# Lecture Notes: A Nanobody on the Helix and Loops of a Burkholderia Lipase-Family Protein

An arginine among leucines is the landmark of this site: a long, positively charged side chain on a helix whose neighbours are mostly greasy. The helix belongs to a lipase family protein from Burkholderia, and the sequence below may be only one of its domains. The binder was a nanobody of 120 residues.

Target sequence: MTLVGHSLGAALAICAAAALTSAGRAPAAVYGFEPPRVAAGPRLGLLLAAVQINLFKNGNDVVPDVPLGWRHVALLTHIGVPALPFPNVEDHAIDRVIAALAPSTLGSTK

Starting nanobody sequence: QVQLQESGGGLVQAGGSLRLSCAASGSISSDAVMGWYRQAPGKQRELVAAILSEGLTRYANSVKGRFTISRDNAANTVYLQMNSLKPEDTAVYYCNVDDEDGSGGLYDYWGQGTQVTVSS

Here is the predicted structure of the unmutated complex.
């Protein structure tokens, strides 16, 4: 089973992975796009250490930088080209995230 | 910059024991996750065990009850005591440190690996 989410959905996918892992039903992988930070400390990362977790940050999206003082449970893969040279919410948009994952976006090839 | 030096691998007969050590040079935070992963030929790298500075641990199901991870926080060193070894434990064992960089980013450091070979 693979869990996938964008924005709040990415945070929920990580939380679901934690719940499933605690129940002895760890997912095979998690894909999170533009996740906020979901861990207040290192324990969530420890719980998920055996789970393949793939996190992505498009351009200078500000959402993966918050909340301050929290951390991610896996390395972020940086994708795309920033819309602005500073943190912003334009890079958070799902259509820009999909474009940044090209050369082929979901069903958009012609 | 963190460098990891592994030691303690080798050849052992089934039922035997080995103790792996990994010392981290450089500064790591109190929130760093230290651990051991292994990779057998033709297989994906898998978690063996991980530990926090506070002593909380996680083990792969295949090694529970046989392997014990421990950590010396003052020496930034992690240990893996491997008992009741089986031929299926044969792999390259890698030391790993996941740490934050103080700005919310993450660092992921790997040792060069130590071979463990368990003969029947």
């Amino acid at each position: 089973m693979t869990l996938v989410g964008h924005s709040l959905g990415a945070a929920l996918a990580i939380c679901a992975a934690a719940a499933l892992t605690s129940a002895g039903r760890a997912p095979a992988a998690v894909y999170g796009f533009e996740p906020p930070r979901v861990a207040a400390g290192p324990r969530l990362g420890l719980l998920l250490a055996a789970v393949q977790i793939n996190l992505f940050k498009n351009g200078n999206d500000v959402v993966p930088d918050v909340p301050l003082g929290w951390r991610h449970v896996a390395l972020l893969t940086h994708i795309g080209v920033p819309a602005l040279p500073f943190p912003n919410v334009e890079d958070h948009a799902i259509d820009r995230v999909i474009a940044a994952l090209a050369p082929s976006t979901l069903g958009s090839t012609k | 910059q963190v460098q990891l030096q592994e030691s303690g691998g080798g050849l052992v007969q089934a039922g035997g024991s080995l103790r792996l050590s990994c010392a981290a040079s450089g500064s790591i935070s109190s929130d760093a996750v230290m651990g051991w992963y292994r990779q057998a030929p033709g297989k994906q790298r898998e978690l063996v065990a991980a530990i926090l500075s506070e002593g909380l641990t996680r083990y792969a199901n295949s090694v529970k009850g046989r392997f014990t991870i421990s950590r010396d926080n003052a020496a930034n060193t992690v240990y893996l005591q491997m008992n009741s070894l089986k031929p299926e434990d044969t792999a390259v064992y890698y030391c790993n440190v996941d740490d934050e960089d103080g700005s919310g980013g993450l660092y992921d450091y790997w040792g060069q690996g130590t071979q463990v070979t368990v003969s029947s």

Residues are numbered sequentially along each chain. The structures and the verdicts on binding were all computed, and no laboratory affinity measurement supports them.

The landmark is target R43, which shares its helix with P42, L46 and L47. In the starting model, binder E54 formed a salt bridge with R43, while L52 and L56, also in CDR2, lay against R43 and L46. R58 covered L46 and L47. From CDR1, D31 touched P42, and its backbone hydrogen-bonded to R71. In CDR3, L106 rested on the loop H72 to L75. Each round below altered the best design so far, called the baseline.

## 1. T57K and R58D

Both changes fell in CDR2. T57 only grazed target L46, whereas R58 lay on L46 and L47 and its side chain hydrogen-bonded to the backbone of L47. Predicted binding was strongly reduced, and the baseline stayed as it was. The model found no trustworthy placement for the variant, so there were no new contacts to read. R58D swapped a positive charge for a negative one and shortened the side chain, which may have cost the hold on L47, but T57K came with it and the blame cannot be divided.

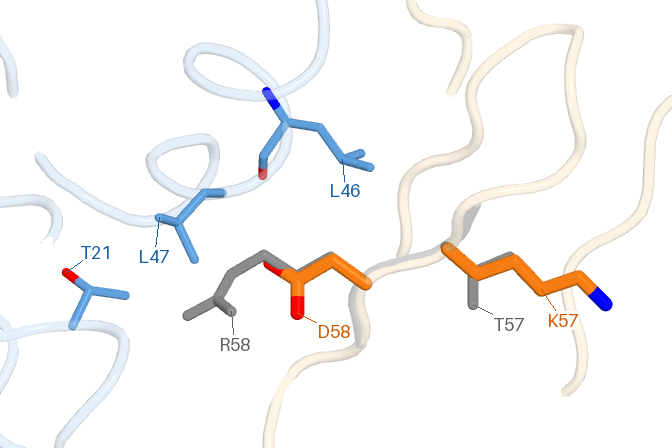
Close-up of R58D and T57K near target T21, L46 and L47, with the variant laid onto the earlier design's pose; the old side chains are gray, the new ones orange and the target's residues blue. Dashes in these pictures mark polar contacts in a single prediction; the text goes by what most predictions agree on, which may be fewer bonds.

## 2. E54D and G105R

E54, in CDR2, held target R43 through a salt bridge. G105, in CDR3, had no steady contact with the target. Predicted binding improved, and the pair became part of the new baseline. D54 kept the salt bridge with R43, since aspartate carries the same charge on a shorter side chain. R105 still made no steady contact, though its neighbour L106 now also touched R71. These contacts do not show which change brought the gain.

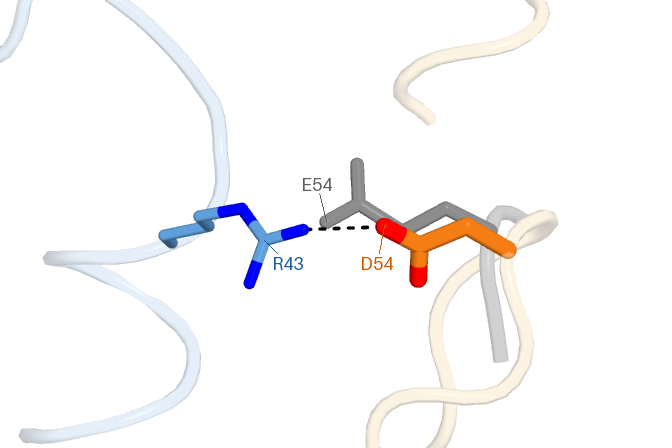
Close-up of E54D beside target R43.

## 3. R58L

This round changed position 58 alone. R58 still covered target L46 and L47 and hydrogen-bonded to the backbone of L47. The result was a large predicted loss, and the baseline was kept. No reliable pose emerged. Leucine suits greasy neighbours but cannot form a side-chain hydrogen bond, so the lost polar contact with L47 is a likely reason.

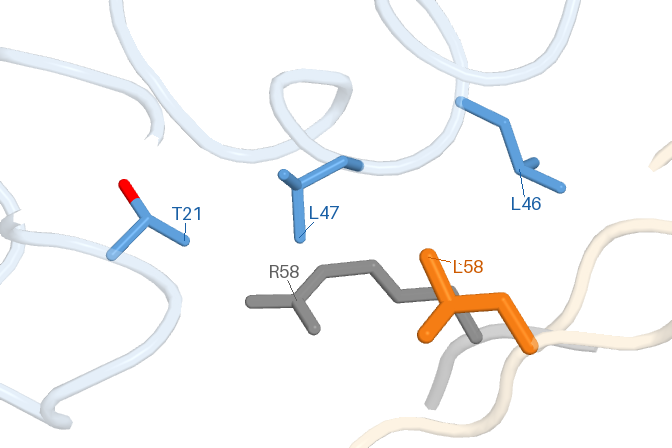
Close-up of R58L near target T21, L46 and L47.

## 4. L56F

L56, in CDR2, sat against target R43 and L46. Phenylalanine is also hydrophobic, but it is bulkier and aromatic. With this single change, predicted binding was greatly reduced, and L56 stayed in the baseline. The model again could not place the binder with confidence. Greasiness alone was evidently not enough in the prediction; the larger ring may have been too big for the space.

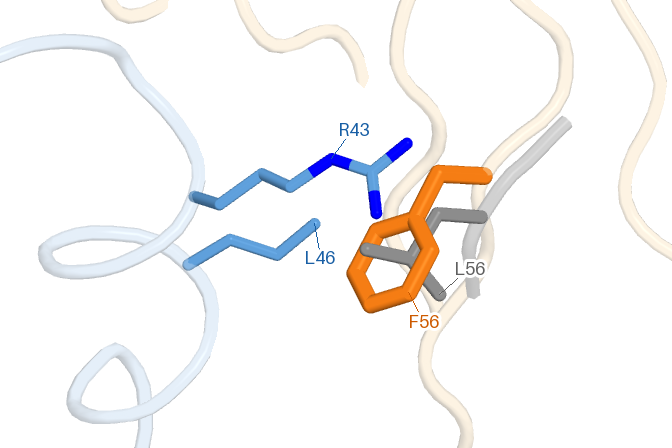
Close-up of L56F near target R43 and L46.

## 5. V33I

V33, in CDR1, made only marginal contact with target P42 and L46. Isoleucine is one carbon larger and equally nonpolar. Predicted binding improved, and I33 entered the baseline. The new side chain settled against G45 and L46. As this was the only change, the predicted gain belongs to it, probably through the extra hydrophobic contact.

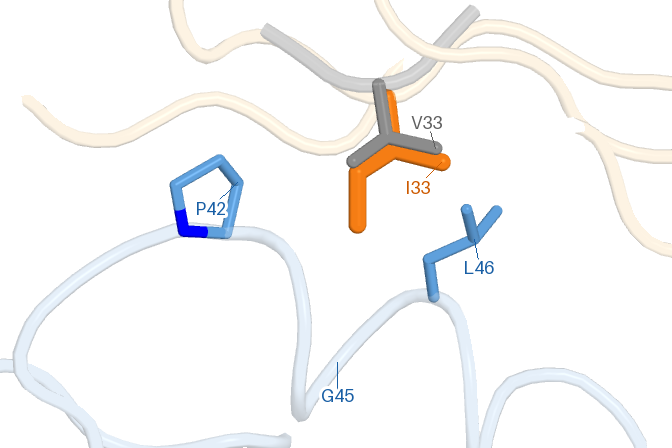
Close-up of V33I near target P42, G45 and L46.

## 6. L56E and R58M

Two CDR2 neighbours changed together. L56 rested on target R43 and L46; R58 covered L46 and L47 and hydrogen-bonded to the backbone of L47. The outcome was a predicted loss, so neither change was carried forward. E56 did gain a salt bridge with R43 and kept touching L46. M58, however, reached only L46 and had no hydrogen bond, and framework residue Y37 lost its own bond to the backbone of A49. The added charge pairing apparently did not make up for the missing polar contacts, though the two changes cannot be separated.

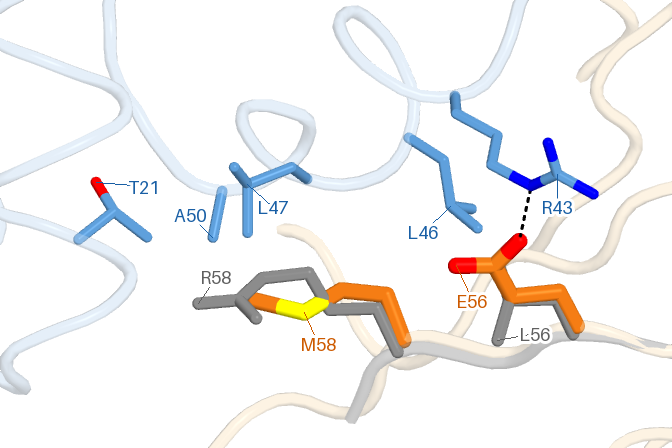
Close-up of R58M and L56E near target T21, R43, L46, L47 and A50.

## 7. I33V, A50K and I51G

The first change restored the valine of the earlier baseline, removing I33 from target G45 and L46. A50 and I51, both in CDR2, had each only grazed L46. Predicted binding was reduced, and the baseline held. V33 went back to marginal contact with P42 and L46, K50 brushed L46 and A49, and G51 remained peripheral. Y37 lost its hydrogen bond to the backbone of A49, and L106 moved off V73. Giving up the isoleucine's hydrophobic contact fits the loss, but the shares of A50K and I51G are unknown.

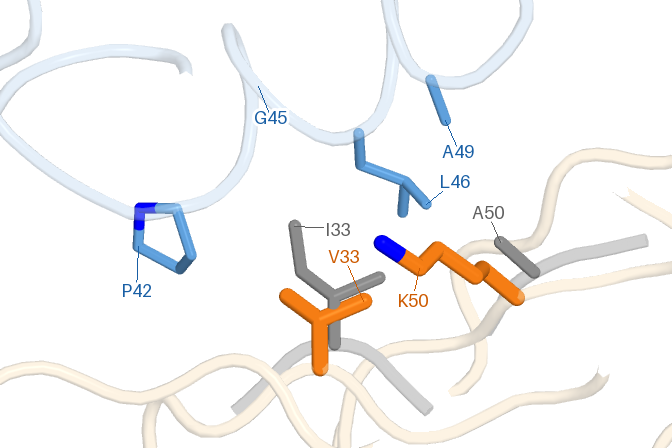
Close-up of I33V and A50K near target P42, G45, L46 and A49.

## 8. D31Y and S103D

By now D31, in CDR1, touched target P42 and R71 and formed a salt bridge with R71. S103, in CDR3, hydrogen-bonded to R37 through its backbone. Changing both gave a predicted loss, and the baseline was retained. Y31 lay against G41 and P42 but had no charge to offer R71. D103 kept the backbone bond to R37. The missing salt bridge is the clearest difference, although S103D may have contributed.

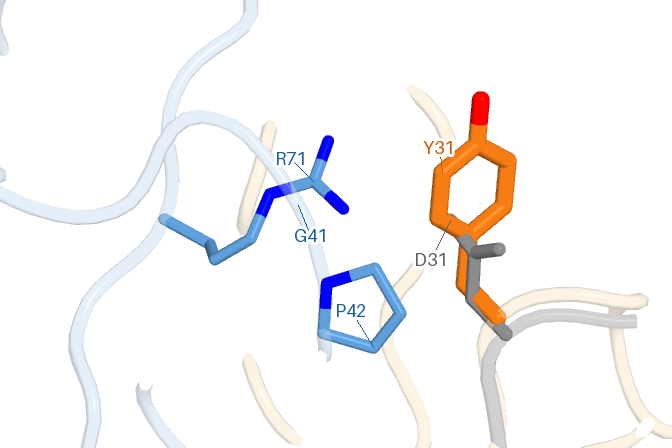
Close-up of D31Y near target G41, P42 and R71.

## 9. D31T and I51L

D31 again gave up its contacts with target P42 and R71, this time to a small, uncharged threonine. I51, in CDR2, only brushed L46. A large predicted loss followed, and nothing was carried forward. With no dependable pose, the new contacts cannot be described. Threonine cannot form the salt bridge with R71, which may explain part of the result; the effect of I51L was not isolated.

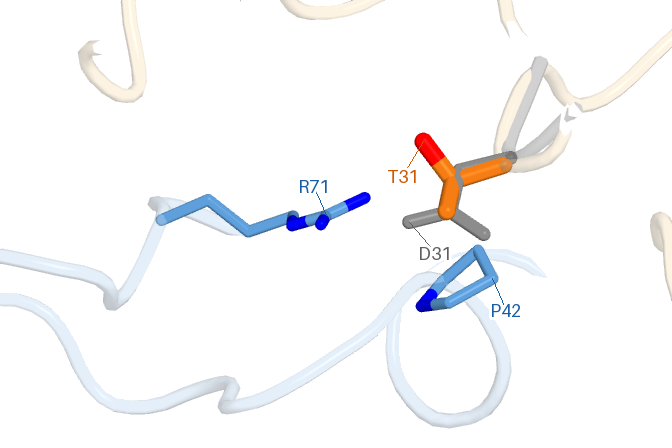
Close-up of D31T near target P42 and R71, with the variant laid onto the earlier design's pose.

## 10. R58D and G104F

R58D returned with a different partner. R58 had the same contacts with target L46 and L47 as before, and G104, in CDR3, grazed R37, W70, R71 and H72. Predicted binding fell sharply, and the baseline did not move. The model offered no credible placement. Phenylalanine is far larger than glycine and may have crowded this loop, while R58D had also been present in an earlier large loss. Neither can be blamed alone.

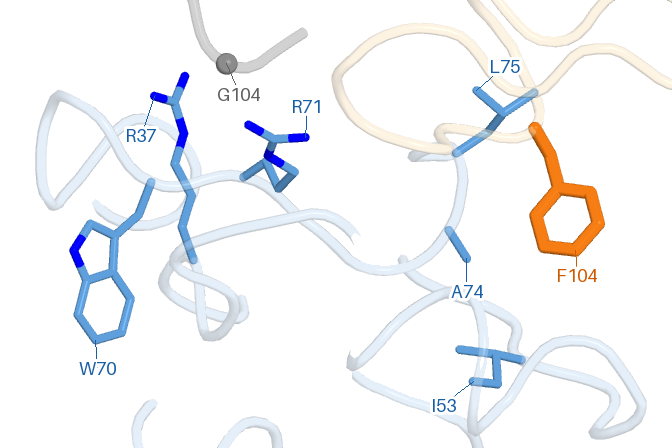
Close-up of G104F near target R37, I53, W70, R71, A74 and L75, with the variant laid onto the earlier design's pose.

## 11. G104F, L106F and Y107G

All three changes were in CDR3. G104 grazed target R37, W70, R71 and H72; L106 lay against R71, H72, V73 and A74; Y107 brushed L75. Predicted binding was reduced, leaving the baseline intact. The binder shifted, and none of the three new residues kept a steady contact. E100 also lost its salt bridge with R71, and D31 no longer lay on that arginine. Added bulk at 104 and 106 may have displaced the loop, but the three effects are entangled.

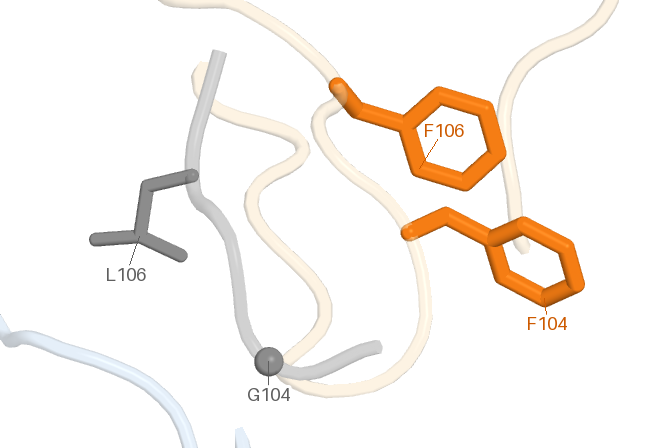
Close-up of L106F and G104F, with the old binder laid onto the new pose and no target residue close enough to be drawn.

## 12. R58N, E100Y and S103Y

R58 covered target L46 and L47 and hydrogen-bonded to the backbone of L47. In CDR3, E100 touched R71 and formed a salt bridge with it, and S103 used its backbone to hydrogen-bond to R37. Predicted binding improved, and all three changes joined the baseline. N58 hydrogen-bonded to the backbone of both L46 and L47 while still resting on L46. Y100 stayed on R71 and hydrogen-bonded to the backbone of H72, and Y103 kept the backbone bond to R37. L106 left H72 and V73 but reached L75. Asparagine's uncharged, polar side chain plausibly suits the backbone at L46 and L47, but the gain belongs to the trio.

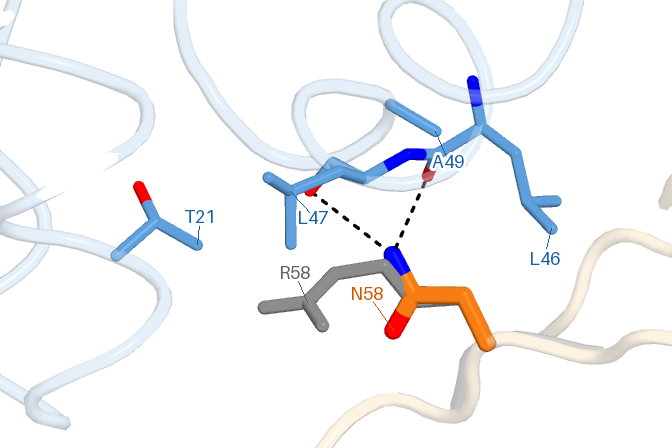
Close-up of R58N near target T21, L46, L47 and A49.

## 13. S30D, Y100T and D108A

S30, in CDR1, had no steady target contact. Y100 lay on target R71 and hydrogen-bonded to the backbone of H72, and D108, in CDR3, touched L75. Predicted binding was essentially unchanged, and the baseline was kept. D30 still touched nothing steadily, T100 held on to R71 without the bond to H72, and A108 remained against L75. The contacts do not explain why losing that bond carried no net predicted cost; opposing effects could be hidden in the combination.

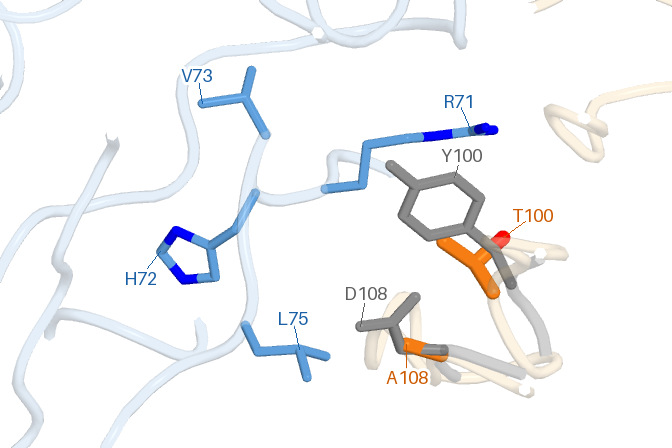
Close-up of Y100T and D108A near target R71, H72, V73 and L75.

## 14. S29T

S29, in CDR1, had no steady contact with the target. Threonine is slightly larger but similarly polar. Predicted binding stayed level, and the change was not carried forward. T29 also made no steady contact, which fits a position outside the working interface.

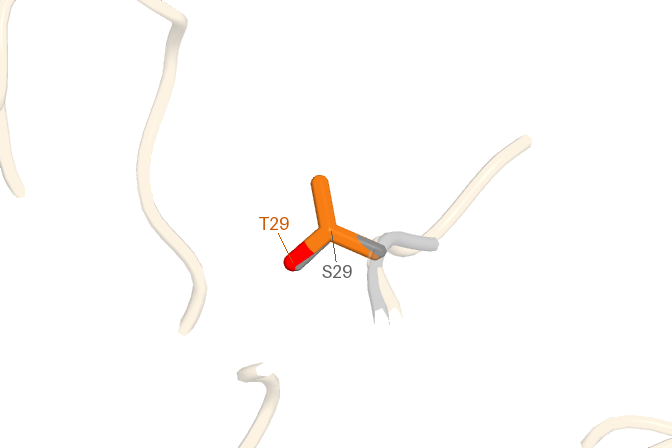
Close-up of S29T, with no target residue close enough to be drawn.

## 15. L52Y

L52, in CDR2, lay against target P42, R43 and L46. Tyrosine is bulkier, aromatic and partly polar. This lone change brought a large predicted loss, and L52 remained in the baseline. No confident arrangement was found. Size is the likeliest problem, as the space shared with P42, R43 and L46 may not admit the larger ring.

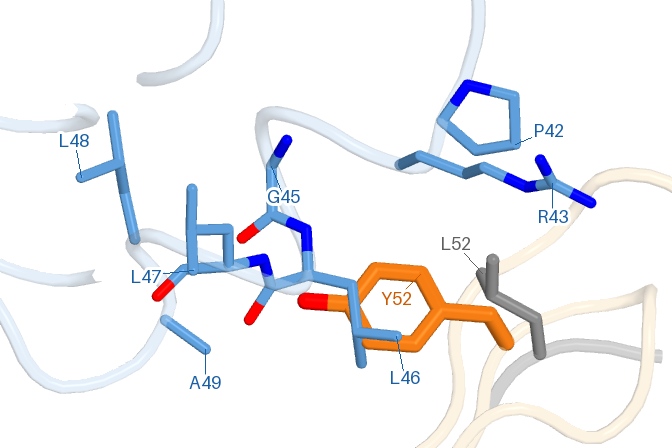
Close-up of L52Y near target P42, R43, G45, L46, L47, L48 and A49, with the variant laid onto the earlier design's pose.

## 16. D31S and L52H

D31 touched target P42 and formed a salt bridge with R71; L52 rested on P42, R43 and L46. Predicted binding was severely reduced, and the baseline carried on unaltered. The model could not settle the complex. Serine has no charge for R71, and histidine is more polar than leucine, so either change could have hurt; this round cannot weigh them separately.

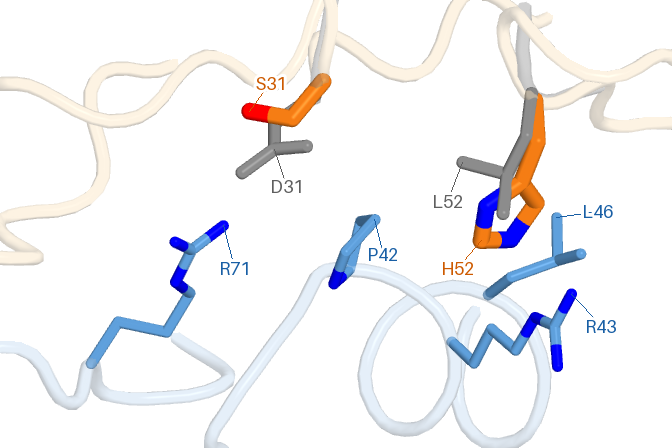
Close-up of L52H and D31S near target P42, R43, L46 and R71, with the variant laid onto the earlier design's pose.

## 17. I33T and L106V

I33 lay against target G45 and L46, and L106 against A74 and L75. The pair produced a predicted loss and was not adopted. T33 only grazed P42 and L46. V106 kept A74 and L75 and added H72, yet Y100 lost its hydrogen bond to the backbone of H72. Threonine's greater polarity and weaker contact may account for some of the loss, but L106V cannot be cleared.

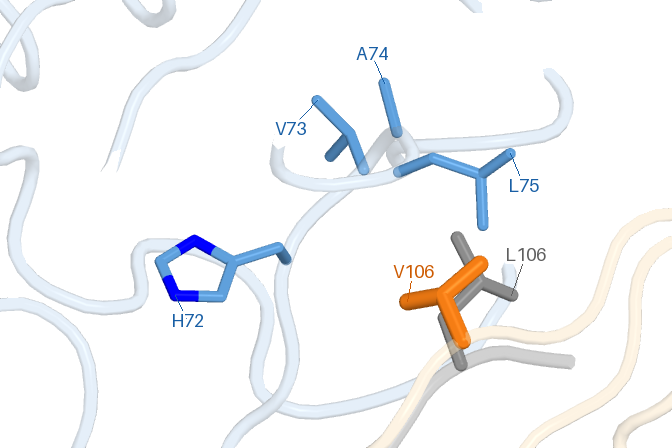
Close-up of L106V near target H72, V73, A74 and L75.

## 18. D31Q, A50M and L106H

D31 touched target P42 and paired with R71, A50 brushed L46, and L106 lay on A74 and L75. Predicted binding was strongly reduced, and the baseline stood. Q31 kept P42 and hydrogen-bonded to R71 through its backbone, but the salt bridge was gone. M50 gained contact with L46 and A49, while H106 kept only L75. Elsewhere, I33 came away from L46, Y37 lost its bond to the backbone of A49, and N58 lost the one to L47. Replacing the charged D31 with neutral glutamine may have mattered, among several possible causes.

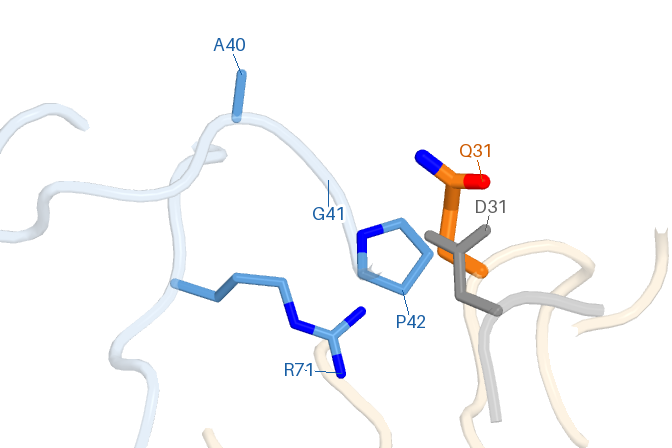
Close-up of D31Q near target A40, G41, P42 and R71.

## The final design

The overall best was the design reached in round 12. It carried V33I, E54D, R58N, E100Y, S103Y and G105R, and showed a large predicted gain over the start.

Final nanobody sequence: QVQLQESGGGLVQAGGSLRLSCAASGSISSDAIMGWYRQAPGKQRELVAAILSDGLTNYANSVKGRFTISRDNAANTVYLQMNSLKPEDTAVYYCNVDDYDGYGRLYDYWGQGTQVTVSS

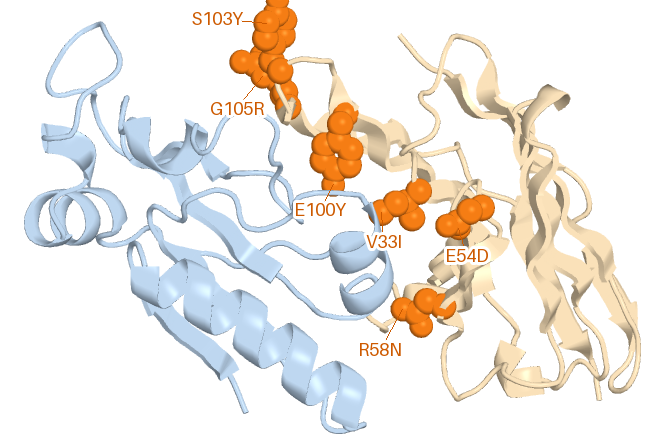
The whole final complex, with the target in pale blue, the binder in pale orange and the side chains that differ from the start as orange spheres.

## What this target wants from a binder

The predictions favor a hydrophobic core on the target helix. Leucine at binder positions 52 and 56 covered P42, R43 and L46, and a lone change to a larger aromatic at either position brought a large predicted loss. Isoleucine at 33 was better than valine when tested alone, and threonine there appeared only in a losing pair.

Around that core, charge and polarity needed to be matched. Position 54 favored an acid facing R43; aspartate appeared in an improved pair, so its advantage over glutamate is unproven. At 31, aspartate paired with R71, and tyrosine, threonine, serine and glutamine all accompanied predicted losses, though always alongside other changes. Position 58 favored a side chain that hydrogen-bonds to the backbone at L46 and L47. Asparagine did so within an improved trio, leucine alone failed badly, and methionine and aspartate appeared only in losing combinations.

In CDR3, leucine at 106 was the safest choice for the A74 and L75 loop, since phenylalanine, valine and histidine each came with a predicted loss, never alone. Phenylalanine at 104 is best avoided, with the same caution. Position 100 looked more tolerant: tyrosine belonged to the improved trio, and threonine to a trio with no net change. In the final model, N96, D98, Y37 and W110 also contacted target K110, but none of them was varied, so their importance remains open.